# Designing a minibinder against a DUF3617 family protein

The target was a DUF3617 family protein from Parasphingopyxis, possibly a single domain of it.

Target sequence: MTKHNMLGAPLGFAMLAGCSGGVSETMQPGQWEMTLNVTEATAPGLSDEMSADLVAELNRELAMDPVCVTQADSENPAPRLFLPAEAEGECDFAGSTVEAGMISISGSCGDGGVLTIEGAYGGTTMEAVLEARIEDGSEMLEFTAEMNGERTGACTG

Starting binder, 77 residues: QVEEEFRKFFSFFKKFLGSSSSKFLARIIFRVAGRAFYREFRREVPKAGPDEQEKIRRRFEEMMREFEEEFEELRRR

Predicted complex (target, then binder):
Amino acid sequence: MTKHNMLGAPLGFAMLAGCSGGVSETMQPGQWEMTLNVTEATAPGLSDEMSADLVAELNRELAMDPVCVTQADSENPAPRLFLPAEAEGECDFAGSTVEAGMISISGSCGDGGVLTIEGAYGGTTMEAVLEARIEDGSEMLEFTAEMNGERTGACTG
Amino acid sequence: QVEEEFRKFFSFFKKFLGSSSSKFLARIIFRVAGRAFYREFRREVPKAGPDEQEKIRRRFEEMMREFEEEFEELRRR
Repeated sequence: MTKHNMLGAPLGFAMLAGCSGGVSETMQPGQWEMTLNVTEATAPGLSDEMSADLVAELNRELAMDPVCVTQADSENPAPRLFLPAEAEGECDFAGSTVEAGMISISGSCGDGGVLTIEGAYGGTTMEAVLEARIEDGSEMLEFTAEMNGERTGACTG
Repeated sequence: QVEEEFRKFFSFFKKFLGSSSSKFLARIIFRVAGRAFYREFRREVPKAGPDEQEKIRRRFEEMMREFEEEFEELRRR
């Protein structure tokens, strides 16, 4: 069905109490393929041409390998499912939430370093925006990527 | 021109590579920037005359060597 559109039925108070518990947005276990498409990169002193080259190289570097979402991951998803492997352990994600079909990841990566991922997931797809920033006063190095993921089948490994 | 852009970017970048900086972001940006500048440099070199091409290559290699040495030093901290 076109999911999660209201049936408009406010049957309405009957739906309120525990509805989300049984129909929650849940990643199906299996192999998921995540892609990043860097759309912008800026830094002090870069020309437009160099910025475009930086975007192209970021797209080559930030490609993600497929990930196996286990049953345990499905029941209790963690930020690491949506992170480049190198981010784990380098940033503090203590304020992040991944639940109920929502992705709100925020990492403090040292003084002035910030990584955020905001988006949504469902049973077989996800989409989000990743931003990475390094600030010092009014100067900023930043890149933005669109993230998309899709379950492609059973895990192969 | 590419040389000056490289020096400006690297100068800014080193400012954020201190002991408390985001090493994850630094490693990604360092690898990516190095490749991007190398590609730009390779595009610009053929536009120079033959005698200038070798001089430009030597300067670029020297800059990249210095950059890599400083990055390795920071990475170990």

The target site combined hydrophobic residues (M50, L54, L58, L62, I134, L141) with many acidic ones (E49, D53, E57, E61, E86, E90, D111) and a loop running from A43 to L46. All structures and binding effects described here were computed, not measured.

Each candidate was made from the best design so far, called the parent sequence, and compared with it. The first parent, a three-helix binder, could not be placed reliably on the target.

## 1. K15R, F24Y, I28V

The candidate carrying K15R in helix 1 and F24Y and I28V in helix 2 was predicted to bind worse. All three mutations were conservative, and without a dependable pose for either design, contacts could not explain the loss.

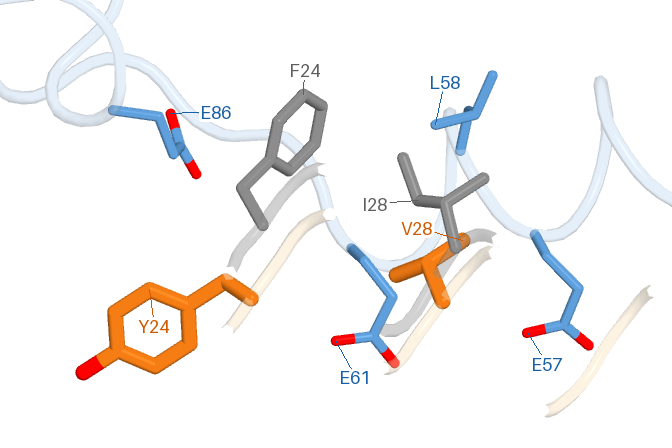
F24Y and I28V near target E57, L58, E61 and E86, with the parent overlaid on the new pose; old side chains are gray, new ones orange and target residues blue. Here and below, any dashes link polar atoms that lie close in one sampled model; the text follows the consensus of the predictions, so the two can differ.

## 2. F9Q, I29T, R39I

Together, F9Q, I29T and R39I were predicted to be deleterious. Two hydrophobic side chains became polar and helix 2 lost a positive charge, but the binding geometry remained uncertain.

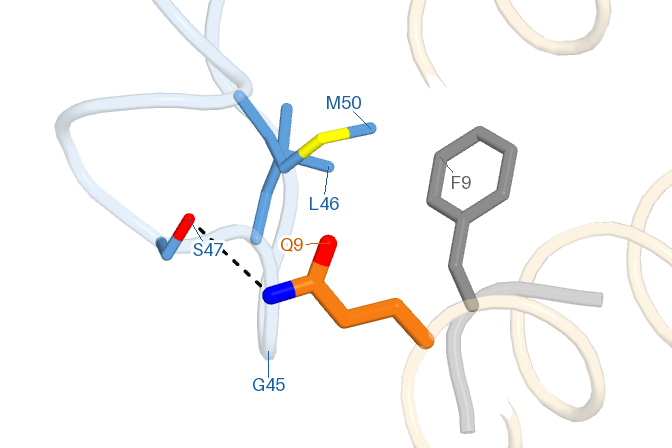
F9Q near target G45, L46 and M50, with the parent overlaid.

## 3. F12L, S20W, I29V

F12L, S20W and I29V were predicted to be neutral as a set and were not kept. Two smaller helical side chains and a bulky loop tryptophan still gave no clear binding mode.

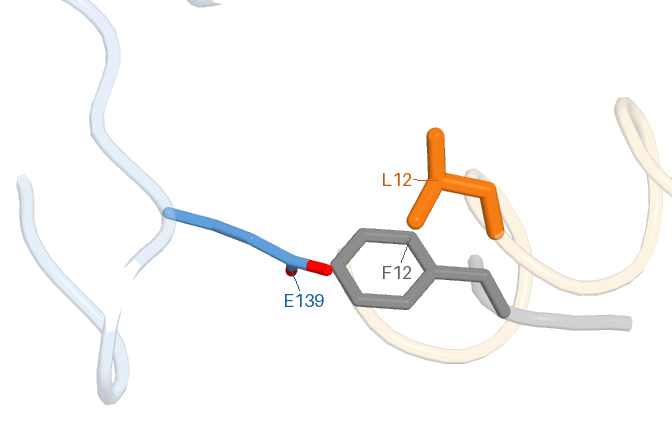
F12L near target E139, with the parent overlaid.

## 4. E5A, F9A, I29V

Predicted binding was about the same with E5A, F9A and I29V, so the parent sequence stayed. Trimming side chains may cost little when there is no settled interface to disrupt.

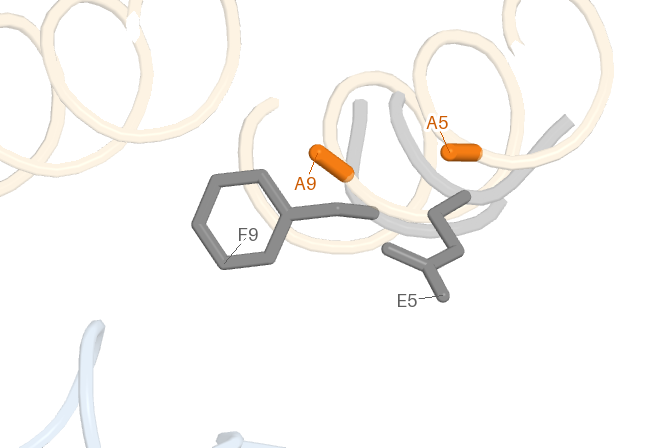
F9A and E5A with the parent overlaid and no target residue close enough to draw.

## 5. F9N, V32Y, E40Y

Combining F9N, V32Y and E40Y gave worse predicted binding. Helix 1 lost an aromatic ring and helix 2 gained two, with no trustworthy pose to show which mattered.

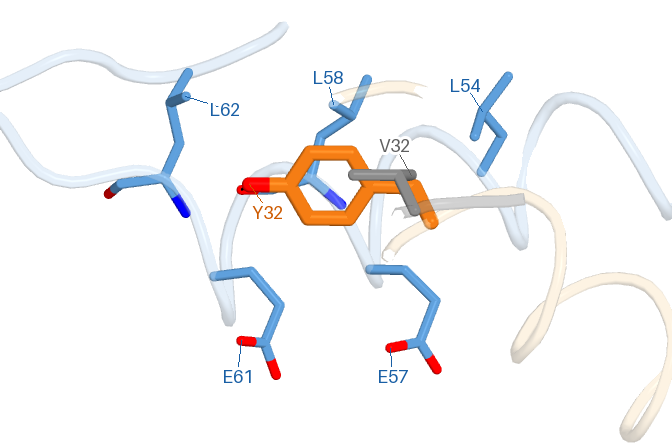
V32Y among target L54, E57, L58, E61 and L62.

## 6. L25Y, V32Y, E40Q

The helix 2 mutations L25Y, V32Y and E40Q were predicted to be deleterious. V32Y was shared with candidate 5, so its bulk may have been a liability, although it was never tested alone and the pose stayed unresolved.

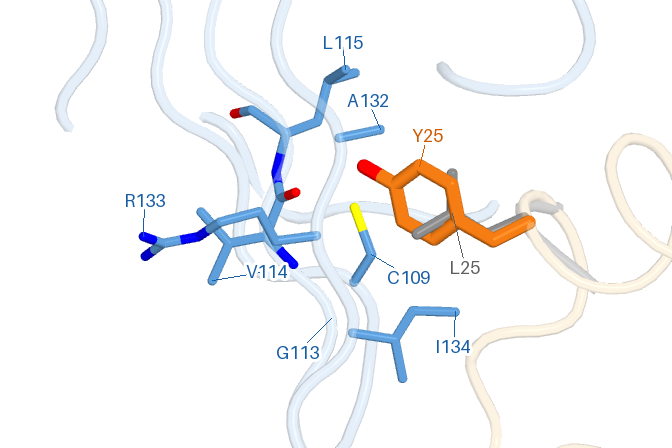
L25Y near target C109, L115, A132 and I134.

## 7. F12Q, R27S, E40N

With F12Q, R27S and E40N, the binder was predicted to bind worse. Neutral polar groups replaced a ring in helix 1 and two charges in helix 2. No reliable contacts were available to interpret.

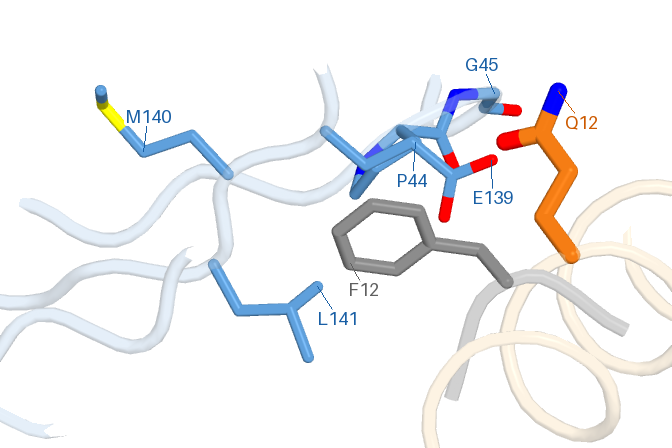
F12Q near target P44, E139, M140 and L141.

## 8. E5Y, S21T, E40T

E5Y, S21T and E40T lowered predicted binding. Removing two helical glutamates might seem suited to an acidic site, but alongside the loop threonine it produced no defined complex.

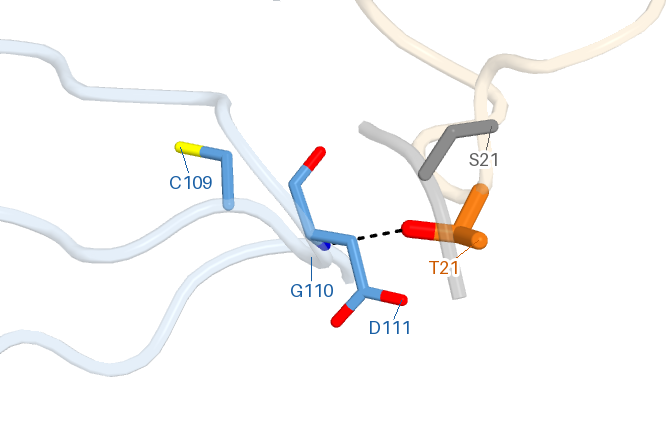
S21T beside target C109, G110 and D111.

## 9. A33V, F37K

The pair A33V and F37K was predicted to be deleterious. Adding a branched side chain and replacing a ring with a charge may have disturbed packing around helix 2, though the placement was too uncertain to tell.

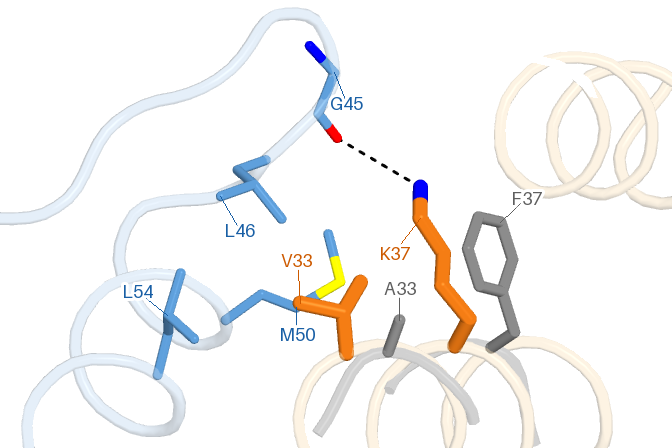
F37K and A33V near target L46, M50 and L54, with the parent overlaid.

## 10. F9M, F24R, E40P

Worse binding was predicted for F9M, F24R and E40P. Proline lacks the backbone hydrogen that helices rely on, so distortion of helix 2 was one possible cause. The pose remained undetermined.

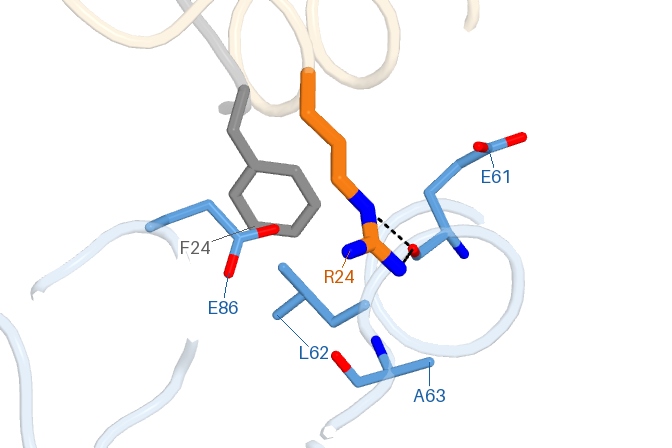
F24R near target E61, L62 and E86, with the parent overlaid.

## 11. F24D, L25F, F37T

The F24D, L25F and F37T candidate was predicted to bind worse. Helix 2 became more polar overall, again without a credible pose, and the starting design remained the parent sequence.

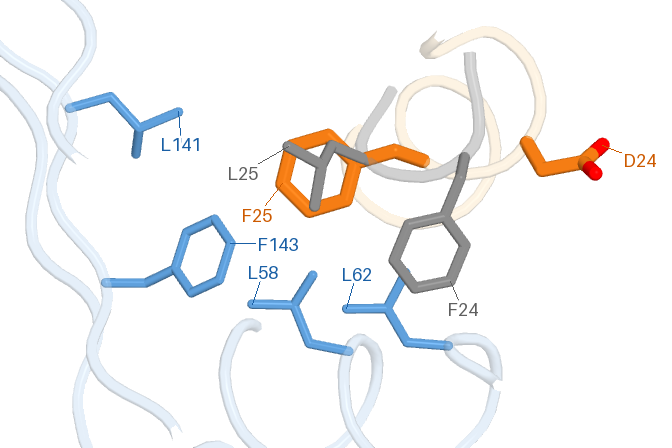
L25F and F24D near target L58, L62, L141 and F143, with the parent overlaid.

## 12. F16L, R31K, A36V

F16L, R31K and A36V were predicted to be beneficial and were carried forward. The binder now adopted a well-defined position. In helix 1, L16 rested against target I134. In helix 2, K31 formed a salt bridge with target E61, while V36 nestled among target M50, D53, L54 and E57.

Valine offers more nonpolar surface than alanine, which plausibly suited M50 and L54. The three mutations arrived together, however, so none could be credited alone.

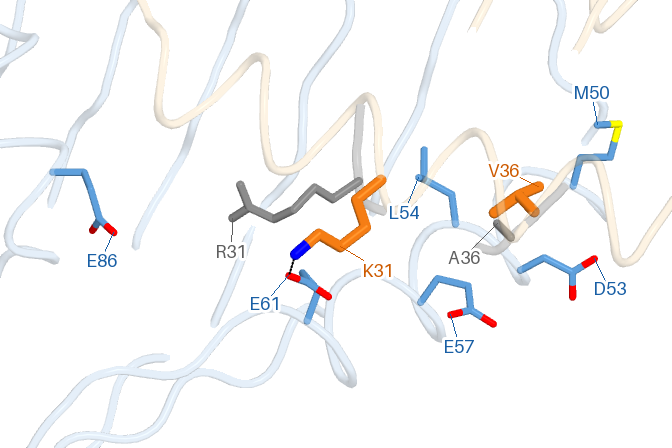
A36V and R31K with target M50, D53, L54, E57 and E61.

## 13. F12Q, I29L

F12Q with I29L was predicted to bind worse than the new parent sequence. Binder F12 in helix 1 had lain against target P44, E139, M140 and L141, and I29 in helix 2 had also touched L141. After mutation, the pose was no longer reliable. Polar glutamine probably matched this largely nonpolar patch poorly, though I29L may have contributed.

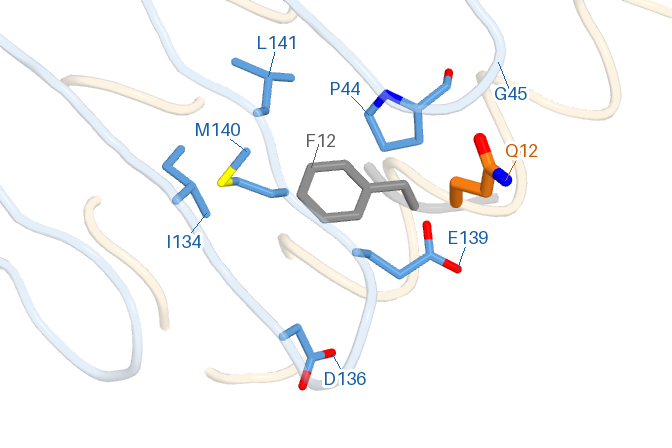
F12Q with target P44, I134, E139, M140 and L141.

## 14. F12I, S21K, I28M

The set F12I, S21K and I28M was predicted to be deleterious. In the parent, F12 covered the target patch around P44 and L141, I28 met target L62, and loop residue S21 only grazed target C109, G110 and D111. The defined pose was lost again. Since isoleucine is hydrophobic, position 12 may need the size or flat shape of a ring, but the other mutations confounded that reading.

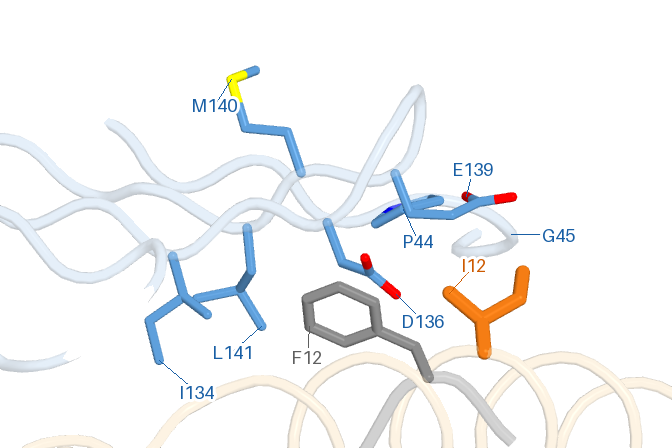
F12I with target P44, I134, E139, M140 and L141.

## 15. S21K, F24Y

With S21K and F24Y, the candidate was predicted to bind far better and became the parent sequence. The glancing contact of S21 gave way to a backbone hydrogen bond between K21 and target D111. Lysine may also have suited the acidic surroundings, although no salt bridge appeared. Near the start of helix 2, Y24 still lay against target E86, A87 and E90, but lacked F24's contact with P84 and its backbone hydrogen bond to E90.

Elsewhere, binder F9 gained contact with target G45, and binder F13 with target A43. Binder E40 no longer sat near the like charge of target D53, while binder K15 lost its salt bridge to E139 and binder I29 its contact with L141. The gain may therefore have reflected a resettling of the whole interface. Both mutations had appeared in poorer candidates, a reminder that a combination's outcome need not apply to each member.

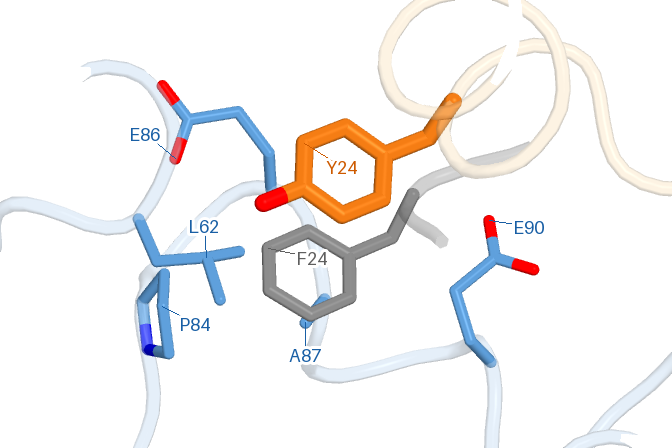
F24Y with target P84, E86, A87 and E90.

## 16. F30Y, G34S, L74V

Better binding was predicted for F30Y, G34S and L74V, and all three were kept. None of these positions in helices 2 and 3 touched the target consistently, before or after, so contacts did not explain the gain. An indirect effect, such as steadying helix 2 by replacing a flexible glycine, was possible.

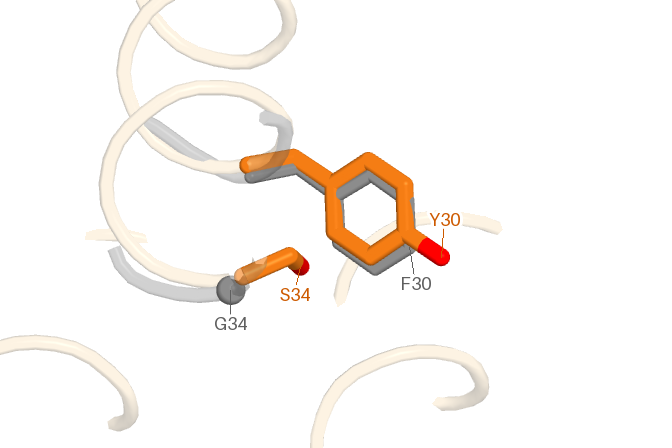
F30Y and G34S, with no target residue close enough to draw.

## 17. F9W, R35E, R39K

F9W, R35E and R39K were predicted to be strongly deleterious and were dropped. In helix 2, R35 had formed salt bridges with target E57 and E61, despite lying near target R60. E35 lost those bridges and put a negative charge beside E57. Binder R39 had bridged to target D53 and E57, whereas K39 kept the bridge to E57 and merely touched D53.

In helix 1, W9 retained F9's contacts with target A43, L46 and M50, but not G45. Binder F6 and K8 lost contact with target M50 and G45, respectively, and binder F13 exchanged target A43 for L54. Charge repulsion and displacement by the larger ring were both plausible causes.

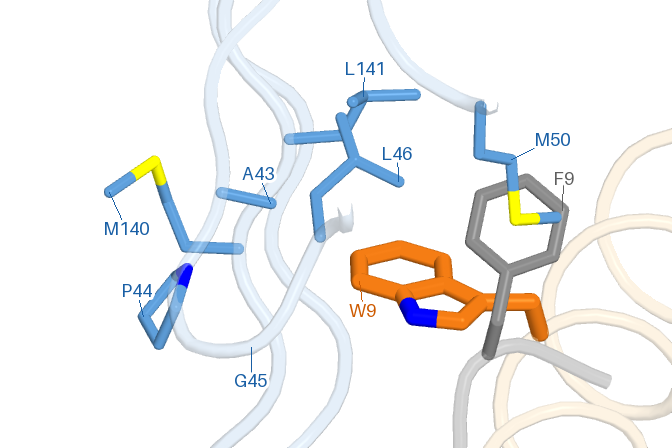
F9W with target A43, G45, L46 and M50.

## The final design

Candidate 16 was the best overall and was predicted to bind far better than the start, with a confidently modelled interface. It carried F16L, S21K, F24Y, F30Y, R31K, G34S, A36V and L74V.

Final sequence: QVEEEFRKFFSFFKKLLGSSKSKYLARIIYKVASRVFYREFRREVPKAGPDEQEKIRRRFEEMMREFEEEFEEVRRR

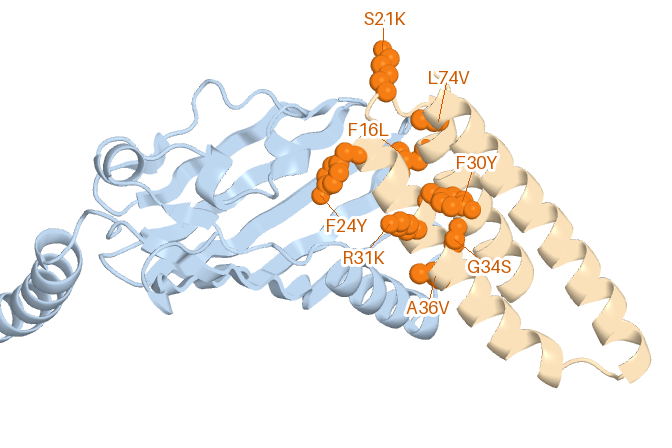
The final complex, with the target pale blue, the binder pale orange and side chains that differ from the start as orange spheres.

## What this target wants from a binder

The predictions favored a hydrophobic face spanning two helices. Helix 1 placed F9 against target A43, G45, L46 and M50, and F12 and F13 against the patch around target L141. Aliphatic side chains extended that face: binder L16 and L25 on target I134, I28 on L62, V32 on L58, and V36 on M50 and L54.

Around this face, the favored design met target acids with positive charges: binder R35 paired with E57 and E61, R39 with D53 and E57, and R43 with E49 and D53, while K31 lay against E61. The binder loop S20, K21 and S22 hydrogen-bonded to target D111, and aromatic Y24 covered target E86, A87 and E90.

Although no mutation was tested alone, the predictions disfavored combinations that removed the ring at binder position 12 from an established interface, put tyrosine at 32 or proline in helix 2, or enlarged F9 while replacing the arginines at 35 and 39. An acidic side chain facing target E57 appeared especially worth avoiding.